# An antibody Fv against a Novosphingobium DUF4376 protein

A leucine, next to a proline in a loop between two strands, was the most distinctive residue of this site on a DUF4376 domain-containing protein from Novosphingobium. The binder was an antibody Fv. All structures and binding changes described here were predicted by computation, not observed.

Target: MAHIFHIEREGHGGDPQPISLPEWTEVVARVEGVRMAHGDACAINPLTEDRIVIPNRGGDVELFRPDCQQWMRALWWTPEGTVRFAAPATDEDPVVQTAKVLAAQLEARVVDDDGRVYN

Starting binder: VH: QVQLLQSGAELVRPGASVTLSCKASGYFDFLVLYHWVKQTPVRGLDWIGAFLPLEGTTASNQKVKGRAILTADKSSSTAYMELRSLTSEDSAVYYCTRKELDGGMDVWGTGTTVTVSS VL: DVLMTQTPLSLPVSLGGQASISCRSSQSVLNSYGITYFEWYLQKPGQSPKLLIYKVSNRASGVPDRFSGSGSGTDFTLKISRVETEDLGVYYCFQLRKKSGTFGGGTKLEIK

Numbering is sequential along each chain. Binder residues are labelled heavy or light, and all others belong to the target.

At the start, heavy Leu33, Ala50, Thr57 and Ala59 and light Leu96 and Lys99 surrounded that leucine, Leu47. Heavy and light side chains also covered Pro46, while the light chain made polar contacts with Glu49. Each round was compared with the reference, the best design up to that point.

## Round 1: heavy 29 and 98

For the variant with heavy p.Asp29Glu and p.Arg98Lys, predicted affinity stayed level with the reference, which was retained. Heavy Asp29 had formed a salt bridge with Arg84, and heavy Arg98 had grazed His3. Neither replacement held a steady contact despite keeping its charge, which suggests that the bridge was sensitive to side-chain length but contributed little.

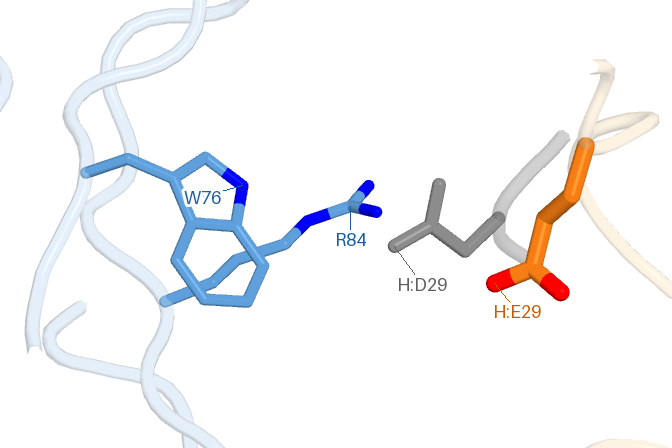
Heavy p.Asp29Glu near Trp76 and Arg84, with the old side chain gray, the new one orange and target residues blue. These views use one predicted model apiece and draw its polar contacts as dashes; a bond that most other predictions lack is treated as absent in the text.

## Round 2: heavy 52 and light 37

Heavy p.Leu52Asn with light p.Tyr37Phe gave a predicted loss of affinity and was dropped. Heavy Leu52 had packed against Asn45, and light Tyr37 against Pro46. The variant could not be placed reliably, so whether the more polar side chain or the missing hydroxyl was responsible remained open.

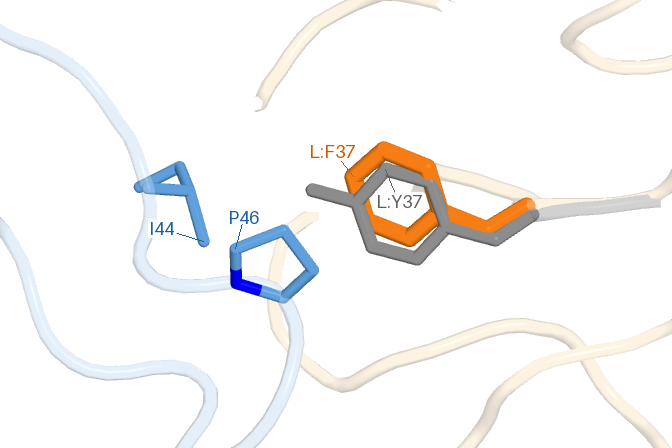
Light p.Tyr37Phe beside Ile44 and Pro46, with the variant laid onto the earlier pose.

## Round 3: heavy 50 and 98

One would expect the variant with heavy p.Ala50Leu and p.Arg98Leu to bind more weakly than the reference, and it was set aside. Its binding geometry was also uncertain. Heavy Ala50 had lain against Leu47, where a larger side chain may not have fitted, although removing the charge of heavy Arg98 could also have mattered.

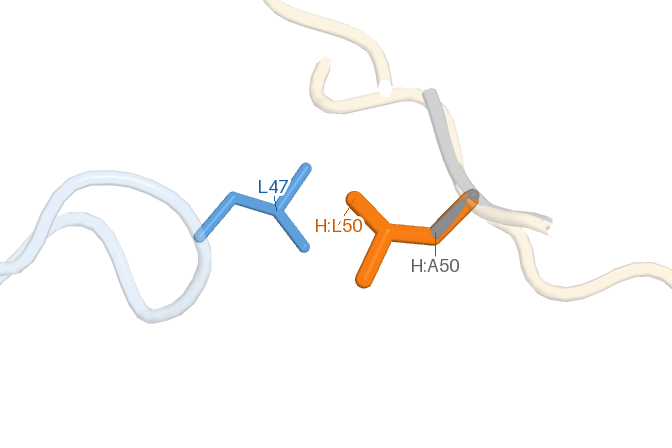
Heavy p.Ala50Leu beside Leu47, with the variant superimposed on the earlier pose.

## Round 4: heavy 99 and light 98

Predicted binding after heavy p.Lys99Met and light p.Lys98Phe was on par with the reference, which stood. Methionine packed on Pro46 as lysine had, suggesting that this contact used the hydrocarbon chain and not the charge. Light Lys98 had only skirted Leu47 and Glu49, and phenylalanine merely brushed Glu49.

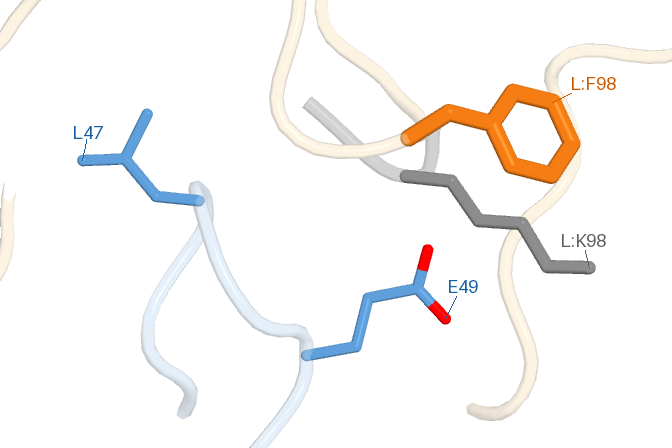
Light p.Lys98Phe near Leu47 and Glu49.

## Round 5: heavy 31 and light 32

With heavy p.Leu31Asp and light p.Ser32Lys, predicted affinity rose, and this variant became the reference. Heavy Leu31 had made no steady contact, whereas aspartate packed against Ile54. Heavy Leu54 also gained contact with Ile54 and Pro55. The new lysine gave up the serine's hydrogen bonds to Glu49, so better coverage around Ile54 was the more plausible source of the gain.

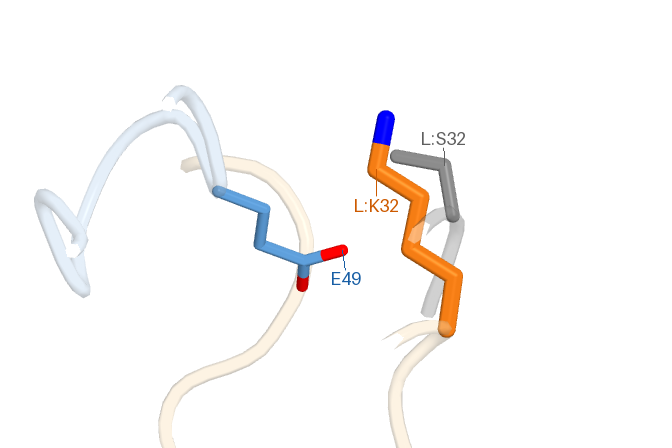
Light p.Ser32Lys beside Glu49.

## Round 6: heavy 99 and light 32

Heavy p.Lys99Ser with light p.Lys32Ser left predicted affinity at parity, and neither was adopted. Restoring light Ser32 restored the hydrogen bonds to Glu49, while the shortened heavy side chain lost Pro46. These effects may have cancelled, or both may have been small.

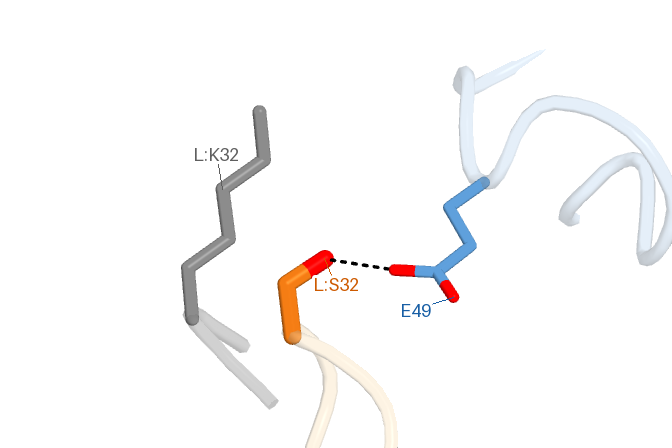
Light p.Lys32Ser beside Glu49.

## Round 7: heavy 101 and light 33

The variant with heavy p.Leu101Trp and light p.Tyr33Gln would be expected to bind more weakly, so the reference held. Tryptophan extended the leucine's Pro46 contact to Ala43, Ile44 and Ile52. Glutamine kept the tyrosine's Ile44 packing and its hydrogen bond to the Glu49 backbone, but lost Arg51. Heavy Leu54 also left Pro55, so the bulky indole may have gained surface at the expense of fit nearby.

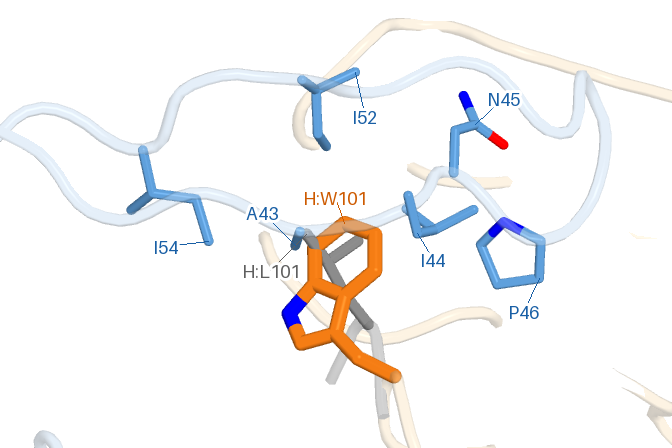
Heavy p.Leu101Trp among Ala43, Ile44, Pro46 and Ile52.

## Round 8: heavy 51 and light 60

Binding after heavy p.Phe51His and light p.Ala60Ile was predicted to be better, and both edits were carried forward. Light Ala60 had scarcely reached Met1, but isoleucine packed across Met1, Ala2 and His3, apparently filling free space at the target's N-terminus. Heavy His51 lost the phenylalanine's faint touch on Leu47, while heavy Trp47 gained packing there, so an indirect contribution was also possible.

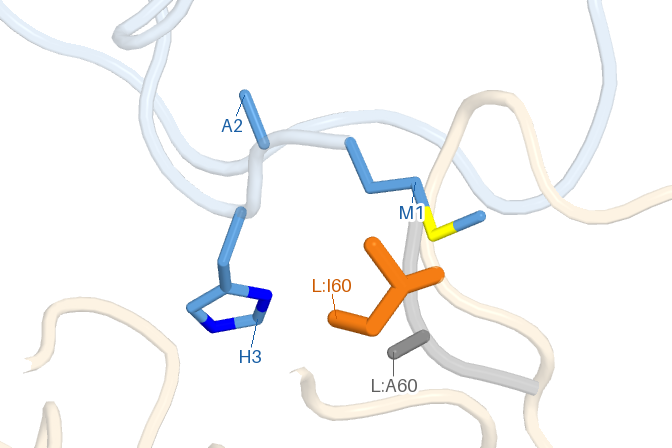
Light p.Ala60Ile against Met1, Ala2 and His3.

## Round 9: heavy 50 and light 61

For heavy p.Ala50Ile with light p.Ser61Thr, predicted affinity fell, and the pair was discarded. Isoleucine still contacted Leu47, but heavy Trp47 no longer did, and heavy Leu101 shifted from Pro46 to Ile52 and Ile54. This was consistent with crowding around the loop. The threonine, like the serine before it, made only glancing contacts near Met1 and Ala2.

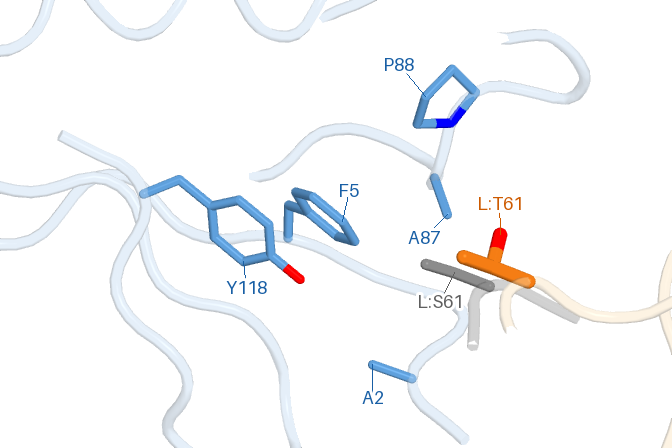
Light p.Ser61Thr near Ala2, Phe5, Ala87, Pro88 and Tyr118.

## Round 10: heavy 106 and light 96

Heavy p.Asp106Glu with light p.Leu96Val produced no clear change in predicted affinity and was not kept. Glutamate preserved the aspartate's hydrogen bond to the His3 backbone and also bonded to its side chain, but remained near the like charge of Asp113. The shorter valine held Leu47 and lost Pro46, so a polar gain may have offset a packing loss.

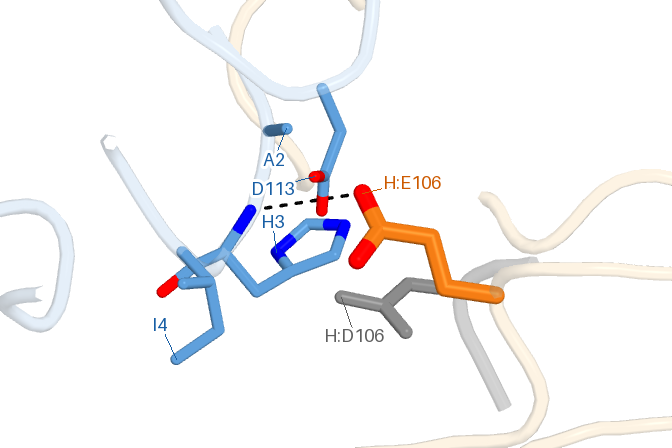
Heavy p.Asp106Glu near Ala2, His3, Ile4 and Asp113.

## Round 11: light 33 and 37

One would expect the variant with light p.Tyr33His and p.Tyr37Leu to bind about as tightly as the reference, which remained in place. Histidine reproduced the tyrosine's packing on Ile44, Glu49 and Arg51 and its hydrogen bond to the Glu49 backbone. Leucine took over the Pro46 contact. Neither position appeared to require tyrosine.

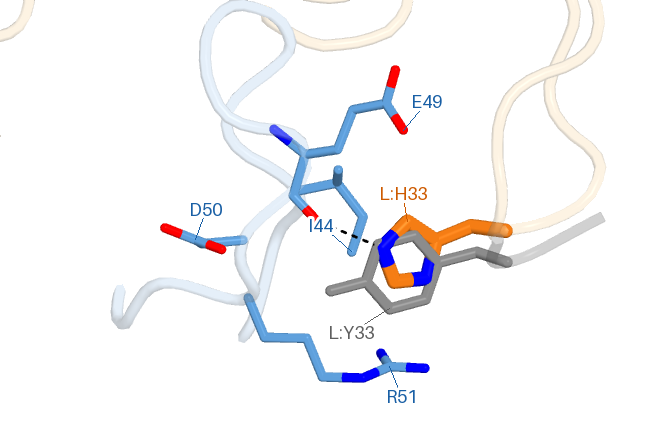
Light p.Tyr33His beside Ile44, Glu49, Asp50 and Arg51.

## Round 12: heavy 31 and 102

Predicted binding after heavy p.Asp31Phe and p.Asp102Glu was worse, and the reference was kept. Phenylalanine reached beyond Ile54 to Pro55 and Arg57, but heavy Leu54 lost Ile54, perhaps displaced by the ring. The other edit exchanged a marginal contact with His3 for one with Ile44. Even a new salt bridge from heavy Glu100 to Arg84 did not compensate.

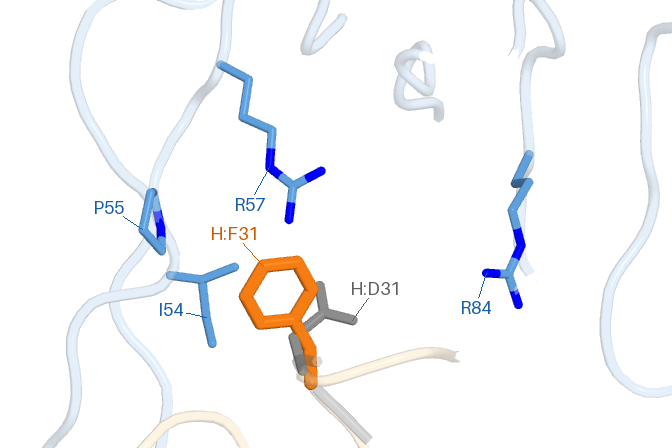
Heavy p.Asp31Phe near Ile54, Pro55, Arg57 and Arg84.

## Round 13: heavy 52 and light 35

With heavy p.Leu52Glu and light p.Ile35Leu, predicted affinity declined, and neither edit was retained. Light Leu35 packed more fully on Ile44 than isoleucine had. Heavy Glu52, however, only brushed Asn45, where leucine had packed, and heavy Thr57 lost its hydrogen bond to Asn45 as heavy Glu55 gained one. Together with round 2, this suggested that heavy position 52 preferred a nonpolar side chain.

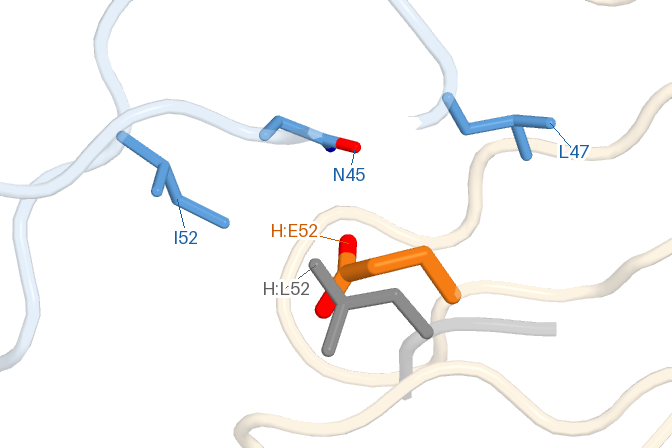
Heavy p.Leu52Glu near Asn45, Leu47 and Ile52.

## Round 14: heavy 55 and light 97

Heavy p.Glu55Asp with light p.Arg97Lys resulted in predicted parity, leaving the reference unchanged. Aspartate traded the glutamate's packing on Ile52 for a hydrogen bond to Asn45. Lysine failed to keep the arginine's salt bridge to Glu49. As in round 1, a salt bridge disappeared without evident net cost, possibly because such pairs compete with water.

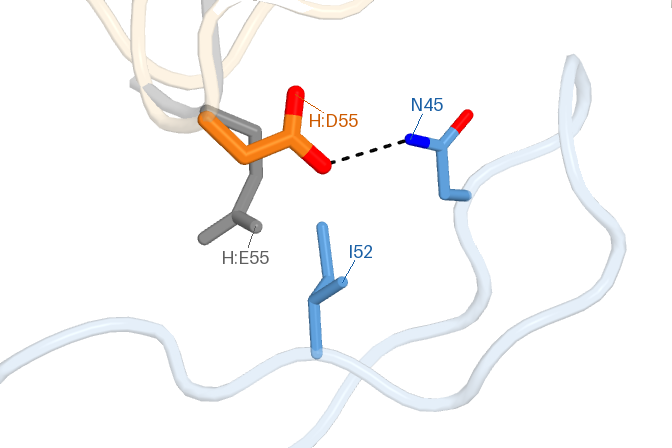
Heavy p.Glu55Asp between Asn45 and Ile52.

## Round 15: heavy 50 and light 61

The variant with heavy p.Ala50Trp and light p.Ser61Ile would be expected to bind far more weakly, and it was rejected. Tryptophan touched Thr48 as well as Leu47, but heavy Trp47 lost Leu47, heavy Leu52 lost Asn45 and heavy Leu54 lost Pro55. Light Ile61 packed on Phe5, which serine had only grazed. Every enlargement of heavy Ala50 had accompanied a predicted loss, pointing to limited room, though none was tested alone.

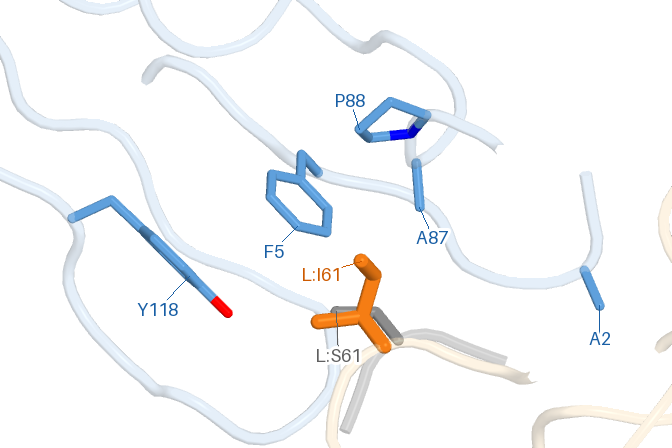
Light p.Ser61Ile near Ala2, Phe5, Ala87, Pro88 and Tyr118.

## Round 16: heavy 30 and light 33

Binding after heavy p.Phe30Thr and light p.Tyr33Arg was predicted to be better, and the variant became the reference. Heavy Phe30 had lacked a steady contact, and threonine just reached Arg57. Arginine kept the Ile44 packing and the hydrogen bond to the Glu49 backbone, but lost the tyrosine's packing on Glu49 and Arg51 and placed a positive charge near Arg51. These contacts did not readily explain the gain. Adjustments nearby, including a new backbone hydrogen bond from heavy Tyr27 to Glu80, may have helped.

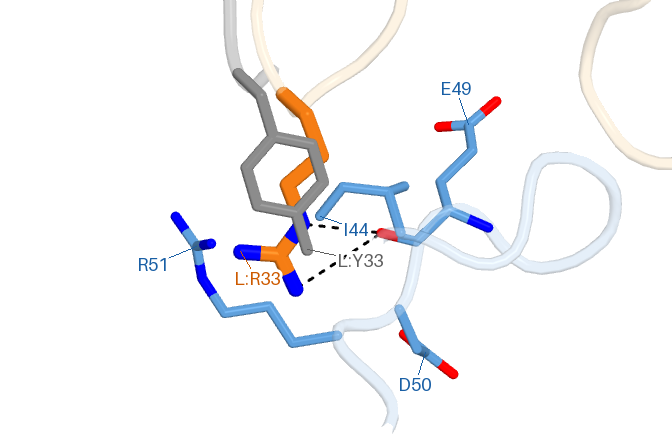
Light p.Tyr33Arg beside Ile44, Glu49, Asp50 and Arg51.

## The resulting design

The round 16 variant was the best overall. It carried heavy p.Phe30Thr, p.Leu31Asp and p.Phe51His with light p.Ser32Lys, p.Tyr33Arg and p.Ala60Ile. Its predicted binding was far better than at the start, and its interface was modelled with moderate confidence.

Final binder: VH: QVQLLQSGAELVRPGASVTLSCKASGYFDTDVLYHWVKQTPVRGLDWIGAHLPLEGTTASNQKVKGRAILTADKSSSTAYMELRSLTSEDSAVYYCTRKELDGGMDVWGTGTTVTVSS VL: DVLMTQTPLSLPVSLGGQASISCRSSQSVLNKRGITYFEWYLQKPGQSPKLLIYKVSNRISGVPDRFSGSGSGTDFTLKISRVETEDLGVYYCFQLRKKSGTFGGGTKLEIK

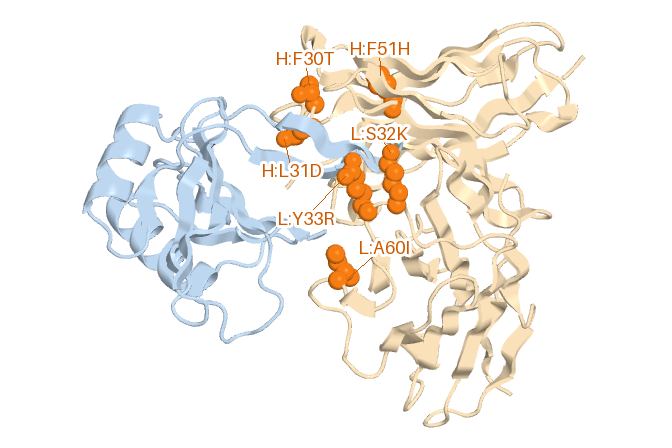
The final complex, with the target pale blue, the binder pale orange and the changed side chains as orange spheres.

## What the predictions favored

Because edits came in pairs, the preferences at single positions are inferences. The predictions favored a close, largely nonpolar enclosure of Pro46 and Leu47, formed by heavy Leu33, Ala50, Ala59 and Leu101 and light Tyr37 and Leu96. Beside it, Asn45 was best served by leucine at heavy 52, with a hydrogen bond from heavy Thr57. At light 33, the recurring feature was a side chain able to lie on Ile44 and donate a hydrogen bond to the Glu49 backbone.

At the margins, the predictions favored branched hydrophobic packing on Met1 to His3 from light 60, and compact polar residues at heavy 30 and 31, leaving heavy Leu54 to cover Ile54 and Pro55. The salt bridges to Arg84 and Glu49 appeared less important. The changes to avoid were added bulk at heavy 50, polar residues at heavy 52 and, more tentatively, large rings at heavy 31 and 101, which touched more of the target while their neighbors lost contact.